# Substitutions in a nanobody against a Dysgonomonas minor capsid protein

The target was a minor capsid protein from Dysgonomonas, or possibly one domain of it.

Target sequence: MNLNYDIQKIEKALAEAIRIGNVTEKVFLGQRPNLKDTSMTDFTVVSVASQITDLSALGTCMCQIELFAKNLSNGEKNATKLSLLYSRLLTIFPIQNDIYLFDIHPTVIPLGDDNYGYNVIAILIQTHIKTL

Starting nanobody, numbered sequentially along the chain: QVQLVESGGGLVQAGGSLRLSCGASGTTSIFLAMGWYRQASGKQRELVASINNKGRADYADSVKGRFTISRDNAKNTVYLQMNSLKPEDTAVYYCKAATLRGYGASEYWGQGTQVTVSS

Structure prediction before any mutation:
């Protein structure tokens, strides 16, 4: 079993890169956090969104980044903020270190209103994982 | 071993300018982000400015329009041009660099350089 395929480690690595890149202040792993503070600002959720495939020389999977922009005070989507967050995200890729290569896959998914005060877009991240 | 060394701090009159530099040694890797934090006496350390390896800069509201961050990836060096300095900018300024290593962040800090802005 290659420890580099551990889903939590993959999600942590990608989340830390997003945090270092200052895309949003808060970055969460796996799923949307419980909302305890209605004043919470924009945030990002990072997850492994596909099976991990071992191709012997490398592993591959797809990760997903969900950008959550707080709705305007009238409840409407803040499209300007979503575009800003997306443009920030683009500036940090590709990311490569000693274990992972993360890069934008040309798929953006408008997920719409989450019914908790945010509009969401998802971006897919092609992920390559070093086997050695 | 990675080391960050700040320079350029000192005493300056209000309205004046200073340029801080921070060079990284002990690595050839380009950091994903470099930046400046400051800590005034009795206060928490706060972000001043950061810049990623592709040149996107982010600033604290208190310094926008007055401070400019830049970096030279070939020299592994980050700069902070501080103009129109105010007494409120008095603090120890710390350089930070961060990259992704293994499964997580590797973050490095300099020793700090004092900036004092007199009335």
């Amino acid at each position: 079993m290659n420890l580099n395929y551990d889903i939590q480690k993959i999600e942590k690595a990608l989340a830390e890169a997003i945090r270092i890149g200052n895309v949003t202040e808060k970055v969460f792993l796996g799923q949307r956090p419980n909302l305890k503070d209605t004043s919470m600002t924009d945030f990002t959720v990072v997850s492994v969104a596909s099976q991990i495939t071992d191709l012997s020389a490398l592993g591959t999977c797809m990760c997903q980044i969900e950008l959550f922009a707080k709705n305007l005070s009238n409840g409407e989507k803040n499209a300007t903020k979503l575009s800003l967050l997306y443009s920030r995200l683009l500036t940090i890729f590709p990311i490569q270190n000693d274990i992972y290569l993360f890069d934008i896959h040309p798929t953006v998914i408008p997920l719409g209103d989450d019914n908790y005060g945010y509009n969401v877009i998802a971006i897919l991240i092609q992920t390559h994982i070093k086997t050695l | 071993q990675v080391q960050l060394v700040e320079s350029g701090g000192g005493l300056v009159q209000a309205g004046g300018s200073l340029r801080l530099s921070c060079g990284a040694s002990g690595t050839t890797s380009i950091f994903l982000a470099m930046g400046w934090y400051r800590q005034a006496s009795g206060k928490q350390r706060e972000l001043v400015a950061s810049i990623n390896n592709k040149g996107r800069a982010d600033y604290a509201d208190s310094v926008k329009g007055r401070f400019t961050i830049s970096r030279d990836n070939a020299k592994n060096t980050v700069y902070l041009q501080m103009n129109s300095l105010k007494p409120e900018d008095t603090a120890v300024y710390y350089c930070k660099a961060a990259t992704l290593r293994g499964y997580g962040a590797s973050e490095y800090w300099g020793q700090g350089t004092q900036v004092t802005v007199s009335s």

Every structure and binding outcome described here was computed rather than measured.

## 1. Asn52 to Thr and Tyr103 to Asp

Changing Asn52 to Thr in the nanobody's CDR2 loop and Tyr103 to Asp in CDR3 was predicted to improve binding. Thr52 kept a hydrogen bond to target Thr91 and, with its methyl-bearing side chain, added packing against Gly21, Thr91 and Ile92. Tyr103 had hydrogen-bonded to target Asn4 and rested against Lys9, Ile99 and Tyr100, whereas the aspartate lay against target Ala13 and formed a salt bridge with Lys12.

Either substitution could explain the gain, which came despite a lost salt bridge between binder Glu107 and target Arg19. This design became the reference, the basis for subsequent substitutions.

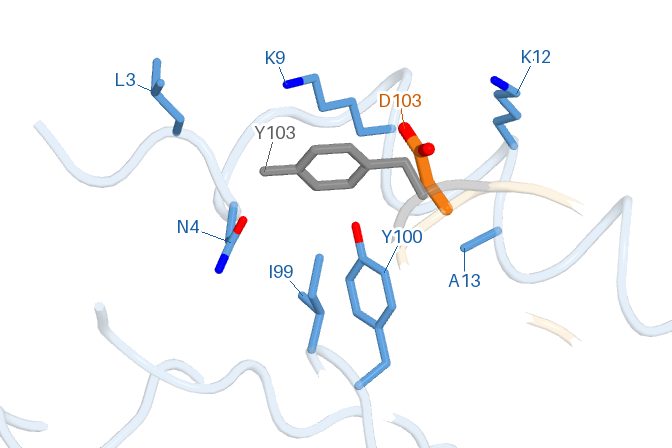
Tyr103 to Asp, with the old side chain in gray, the new one in orange, and target residues including Asn4, Lys9, Lys12 and Ala13 in blue. Throughout, dashed lines are the polar contacts of just the one model drawn; the text counts only contacts that most of the models share.

## 2. Ser29 to Phe

With Ser29 to Phe in CDR1, the design came out far behind in the prediction. The serine had made no consistent target contact, and the variant could not be placed reliably on the target, so the contacts offered no explanation. The reference kept Ser29.

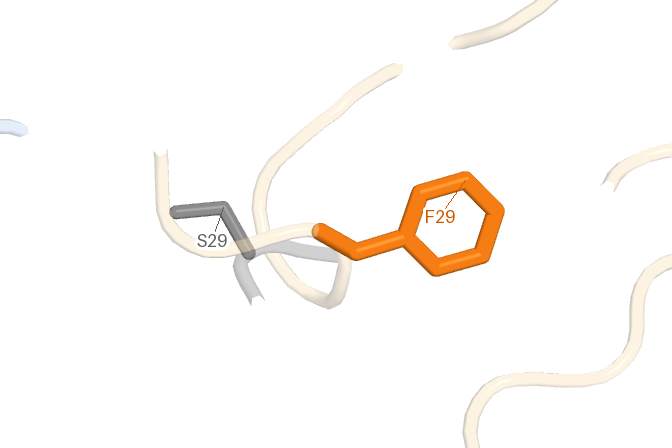
Ser29 to Phe, with no target residue near enough to be drawn.

## 3. Leu100 to Asn and Gly104 to Tyr

Two CDR3 substitutions, Leu100 to Asn and Gly104 to Tyr, made predicted affinity fall sharply. Leu100 had nestled against target Ala13 and Asn97, with its backbone hydrogen-bonded to Asn97, while Gly104 had only grazed target Glu16. No dependable binding arrangement emerged. Losing a hydrophobic side chain or crowding a flexible glycine site could each have been responsible, and neither change was kept.

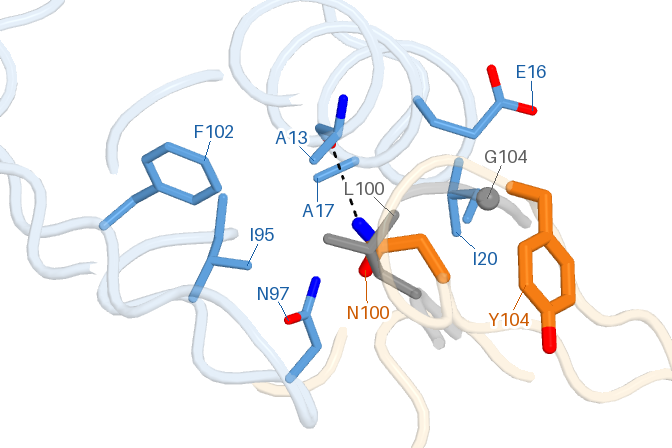
Leu100 to Asn and Gly104 to Tyr, with target residues including Ala13, Glu16, Ala17 and Asn97.

## 4. Asn53 to Leu

Asn53 to Leu in CDR2 left predicted binding about the same. The asparagine had brushed target Thr91 and Ile92, and leucine did likewise while just reaching Pro94. Such glancing contact probably buried too little surface to reward a hydrophobic side chain, and Asn53 stayed.

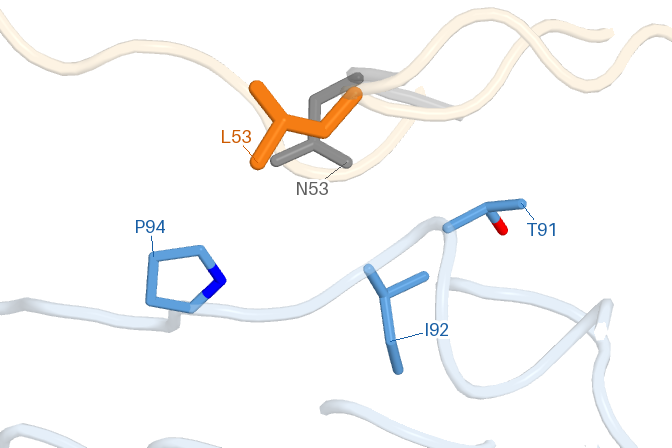
Asn53 to Leu beside target Thr91, Ile92 and Pro94.

## 5. Asp58 to Lys and Arg101 to Ser

The modelled interface deteriorated badly with Asp58 to Lys in CDR2 and Arg101 to Ser in CDR3. Asp58 had hydrogen-bonded to target Asn22, but the lysine found no lasting partner. Binder position 101 skimmed target Asn97 and Asp98 with either side chain. The lost bond was a plausible cause, though removing arginine may also have weakened a longer-range attraction to Asp98. Both changes were dropped.

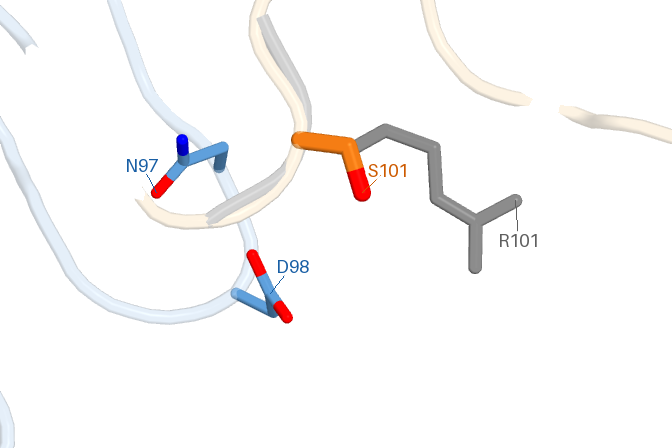
Arg101 to Ser near target Asn97 and Asp98.

## 6. Asn53 to Tyr and Ala105 to Tyr

Together, Asn53 to Tyr and Ala105 to Tyr were expected to hurt considerably. Tyr53 made only faint contact with target Thr91. In CDR3, Tyr105 lay against target Ile20 as the alanine had, but binder Ala98 lost its own packing there, suggesting that the ring displaced part of the loop. A new contact between binder Leu100 and target Glu16 apparently did not compensate, and the reference stood.

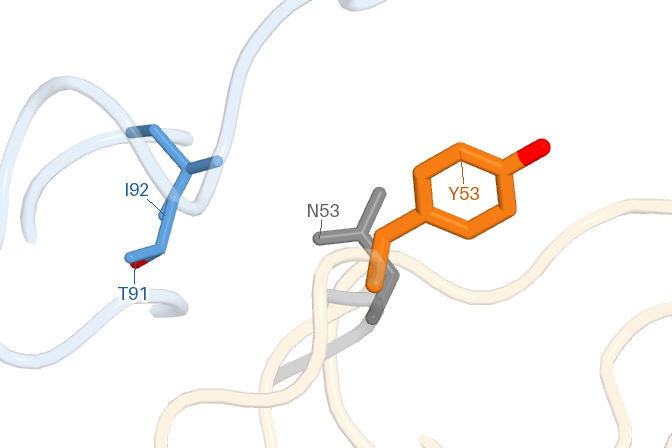
Asn53 to Tyr next to target Thr91 and Ile92.

## 7. Leu100 to Asn and Asp103 to Tyr

Pairing Leu100 to Asn with Asp103 to Tyr was predicted to impair binding severely. The design removed both the leucine that sat against target Ala13 and Asn97 and the negative charge that paired with Lys12. Its position on the target was uncertain, and it was discarded. Sharing Asn100 with design 3 cast suspicion on that substitution without isolating it.

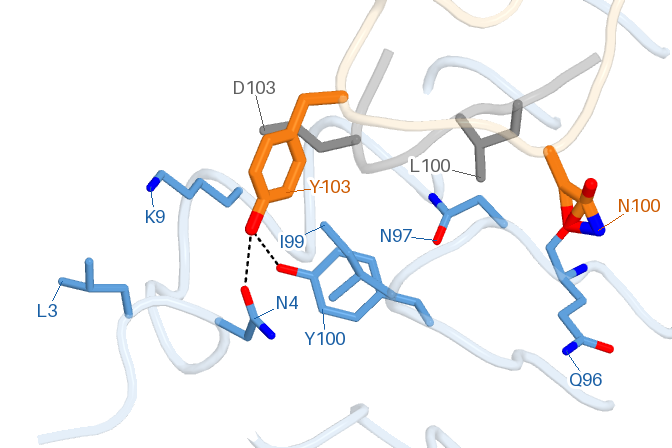
Leu100 to Asn and Asp103 to Tyr, with target residues including Asn4, Lys9, Asn97 and Tyr100.

## 8. Arg56 to Tyr and Leu100 to Ala

Predicted affinity fell steeply after Arg56 to Tyr and Leu100 to Ala. In CDR2, Arg56 had hydrogen-bonded to target Thr91 and the Gly21 backbone, and had packed against Thr91 and Arg88 despite the latter's like charge. Tyrosine lacks arginine's multiple hydrogen-bond donors, and alanine fills less space than leucine, so either loss could have mattered. The design had no trustworthy modelled complex and was set aside.

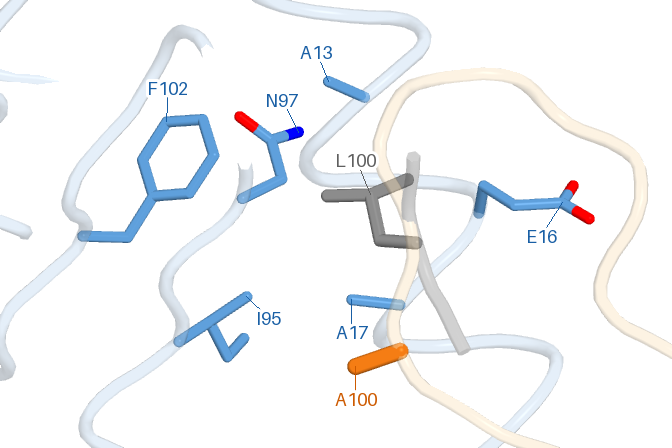
Leu100 to Ala, with target residues including Ala13, Ala17, Ile95 and Asn97.

## 9. Leu100 to Arg

On its own, Leu100 to Arg put the design far behind in the prediction. The nanobody no longer settled convincingly on the target. Leucine's site between the helix carrying target Ala13 and the loop carrying Asn97 seemed to suit a medium-sized hydrophobic group, consistent with the earlier asparagine and alanine designs. Leu100 remained.

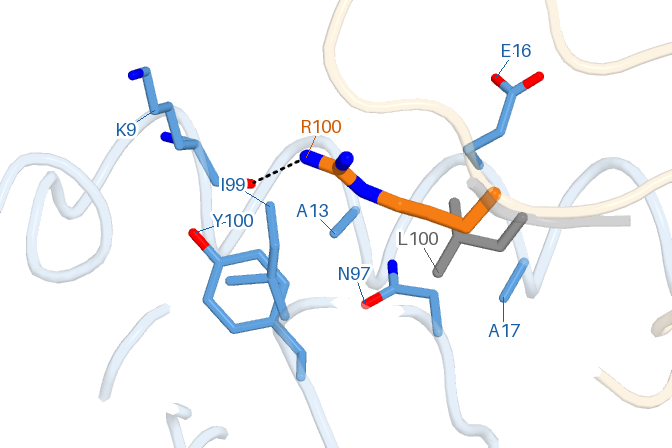
Leu100 to Arg among target residues including Lys9, Ala13, Glu16 and Asn97.

## 10. Thr52 to Ile

Thr52 to Ile came out roughly level with the reference in the prediction. Isoleucine preserved packing against target Thr91 and Ile92, but lost the Gly21 contact and the hydrogen bond to Thr91. Binder Leu32 also lost contact with target Ile95, and binder Lys54 its backbone hydrogen bond to target Thr91. Extra hydrophobic surface may have offset these losses. Thr52 was retained.

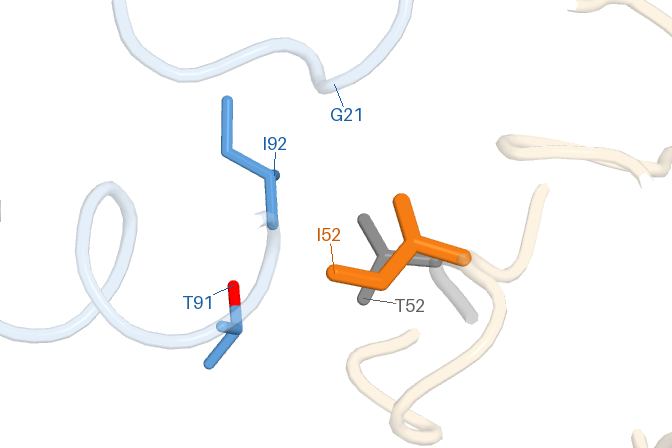
Thr52 to Ile beside target Gly21, Thr91 and Ile92.

## 11. Leu32 to Met and Ala105 to Phe

Combining Leu32 to Met with Ala105 to Phe was expected to hurt greatly. Leu32, in CDR1, had occupied a hydrophobic patch formed by target Ala17, Ile20 and Ile95, and binder Ala105 had also touched Ile20. The variant gave no reliable binding geometry and was dropped. As in design 6, an aromatic ring at position 105 may have been too large, although the more flexible methionine could have contributed.

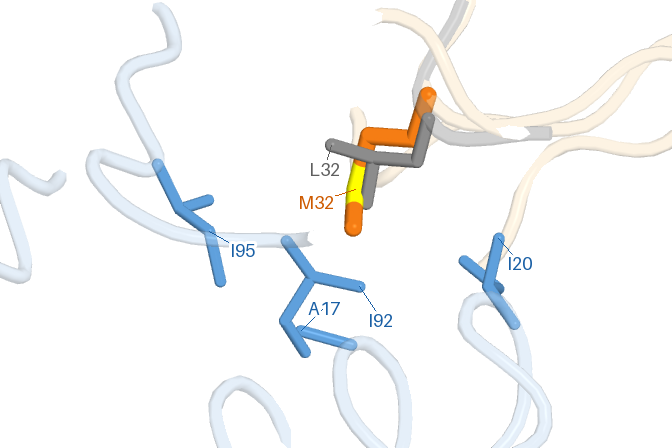
Leu32 to Met with target Ala17, Ile20, Ile92 and Ile95.

## 12. Ala33 to Glu and Arg56 to Leu

A large fall in predicted affinity followed Ala33 to Glu and Arg56 to Leu. The first put a charge where a CDR1 alanine had met the hydrophobic target Ile20. The second removed the side chain that hydrogen-bonded to target Gly21 and Thr91. Both were plausible liabilities, but the new complex was too uncertain to interpret, and neither was carried forward.

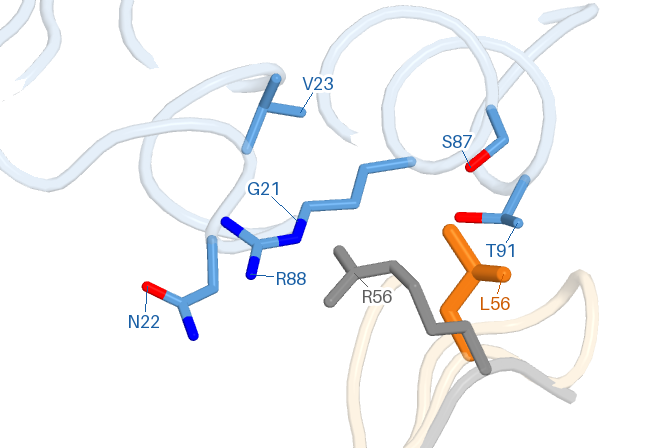
Arg56 to Leu, laid onto the earlier design's pose, with target residues including Gly21, Asn22, Arg88 and Thr91.

## 13. Leu32 to Ile

The modelled interface improved with Leu32 to Ile. Isoleucine kept the contacts with target Ala17, Ile20 and Ile95 and added Ile92, while binder Asn53 gained a hydrogen bond to the backbone of target Pro94. Because leucine and isoleucine are the same size, the likely advantage was shape, with a branch nearer the backbone fitting this patch more closely. This design became the reference.

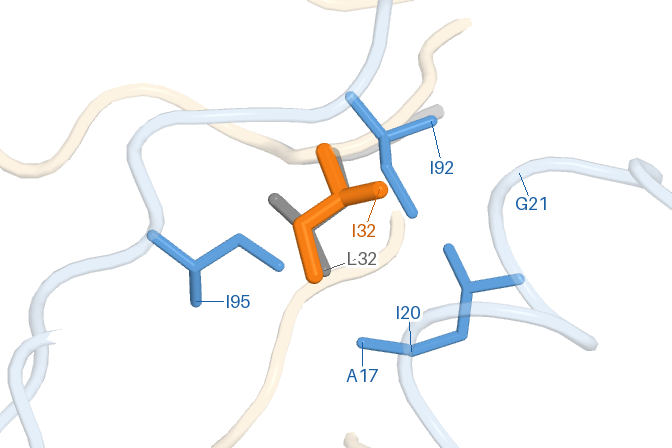
Leu32 to Ile with target Ala17, Ile20, Gly21, Ile92 and Ile95.

## 14. Ser29 to Phe and Gly104 to Asp

Ser29 to Phe together with Gly104 to Asp left predicted affinity essentially unchanged. Unlike serine, Phe29 lay against target Gln96 and Asn97. Asp104 formed a salt bridge with target Lys12, where glycine had merely brushed Glu16. These added contacts did not explain the flat result, though losing glycine's flexibility or placing a second negative charge beside binder Asp103 may have carried a cost. The pair was not adopted.

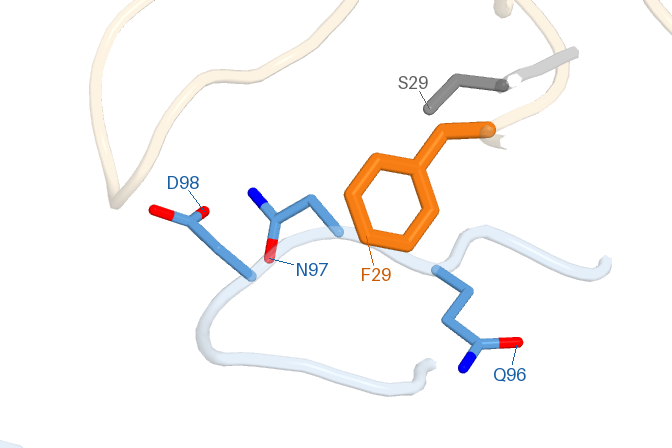
Ser29 to Phe near target Gln96, Asn97 and Asp98.

## 15. Asn53 to Leu and Thr99 to Asn

Predicted binding hardly moved with Asn53 to Leu and Thr99 to Asn. Leu53 exchanged the hydrogen bond to target Pro94 for light contacts from Thr91 through Pro94. In CDR3, position 99 grazed target Ile20 before and after, while neighboring Leu100 gained packing against target Asn97. The gains and losses may have cancelled, and the reference was unchanged.

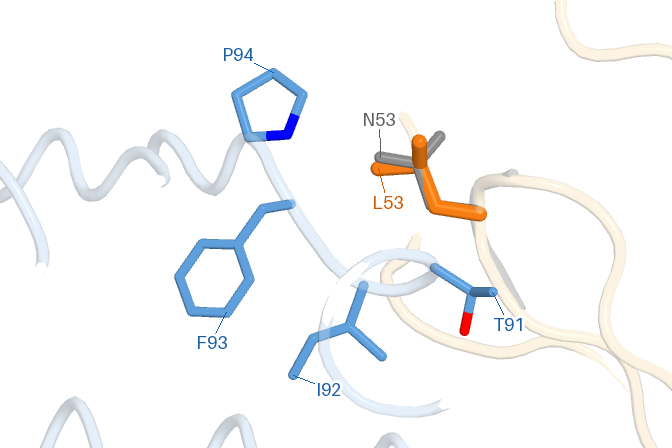
Asn53 to Leu alongside target Thr91, Ile92, Phe93 and Pro94.

## 16. Ser29 to Phe and Thr99 to Asn

With Ser29 to Phe and Thr99 to Asn, predicted affinity rose. Phe29 spread across target Gln96, Asn97 and Asp98, which serine had not steadily engaged. Asn99 replaced threonine's faint contact with target Ile20 with a hydrogen bond to the Gln96 backbone, and binder Leu100 gained packing against target Asn97.

Each substitution had already appeared in a neutral pair, so they may have reinforced each other on this target loop, or their earlier partners may have masked a benefit. Design 2, which still had Leu32, suggested that Phe29 depended on its surroundings. Both substitutions entered the reference.

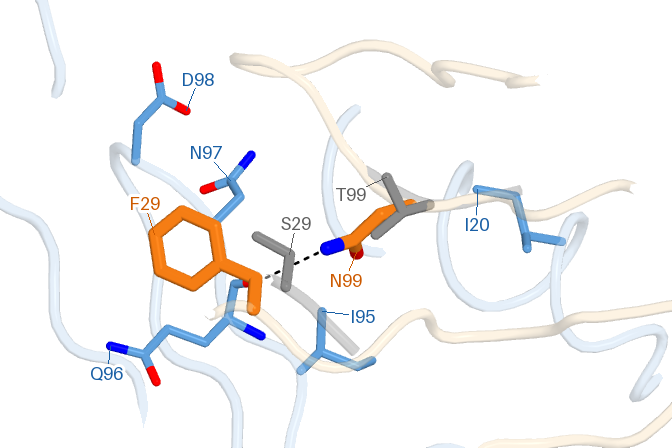
Ser29 to Phe and Thr99 to Asn, with target Ile20, Ile95, Gln96, Asn97 and Asp98.

## 17. Ala33 to Trp and Asn99 to Lys

Ala33 to Trp combined with Asn99 to Lys made the modelled interface deteriorate markedly. For all its bulk, Trp33 only skimmed target Ile20, as alanine had, and Asn22. Lys99 lost the hydrogen bond to target Gln96. Binder Leu100 also lost its packing against target Glu16 and Ala17, as did binder Asp103 against target Lys9, suggesting that one or both changes unseated CDR3. Neither was kept.

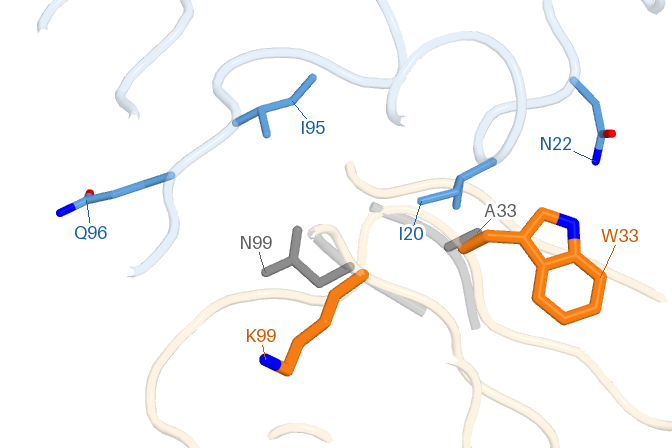
Asn99 to Lys and Ala33 to Trp, with target Ile20, Asn22, Ile95 and Gln96.

## What this target wants from a binder

Design 16 was the best overall, coming out far ahead of the starting nanobody in the prediction, with a confidently modelled interface. It carried Ser29 to Phe, Leu32 to Ile, Asn52 to Thr, Thr99 to Asn and Tyr103 to Asp.

Final sequence: QVQLVESGGGLVQAGGSLRLSCGASGTTFIFIAMGWYRQASGKQRELVASITNKGRADYADSVKGRFTISRDNAKNTVYLQMNSLKPEDTAVYYCKAANLRGDGASEYWGQGTQVTVSS

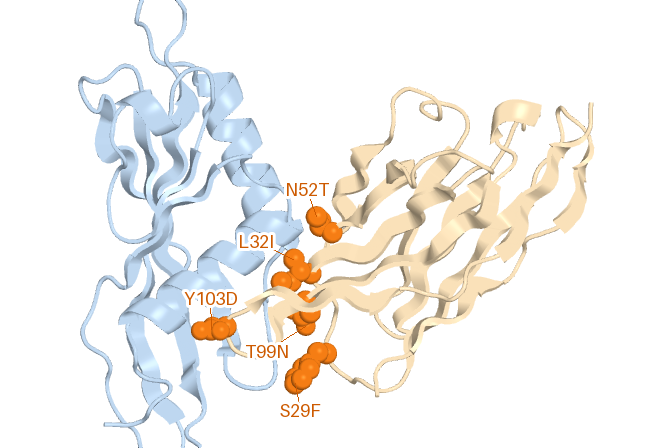
The final complex, with the target in pale blue, the binder in pale orange and the side chains that differ from the start as orange spheres.

The predictions favored branched hydrophobic side chains at the heart of the interface: Ile32 against target Ala17, Ile20, Ile92 and Ile95, and Leu100 against target Ala13, Glu16, Ala17 and Asn97. Small alanines at binder positions 33, 98 and 105 accommodated target Ile20.

Around this core, they favored hydrogen bonds to the target's backbone. In CDR2, Thr52, Asn53 and Lys54 engaged the target from Thr91 to Pro94, and Arg56 linked target Gly21 and Thr91, although isoleucine at 52 and leucine at 53 were tolerated. Binder Asn99 and the backbones of Leu100 and Gly102 bonded to the target loop from Gln96 to Asp98. Aromatic Phe29 covered that loop, but was expected to help only when paired with Asn99. Acidic Asp103, also introduced in a pair, complemented target Lys12, while a design with a second acid at 104 brought no predicted gain.

The predictions argued most directly against replacing Leu100, particularly with arginine. On the weaker evidence of paired substitutions, they also disfavored removing Arg56, putting lysine at 58 or 99, adding charge or bulk at 33, and placing an aromatic ring at 105.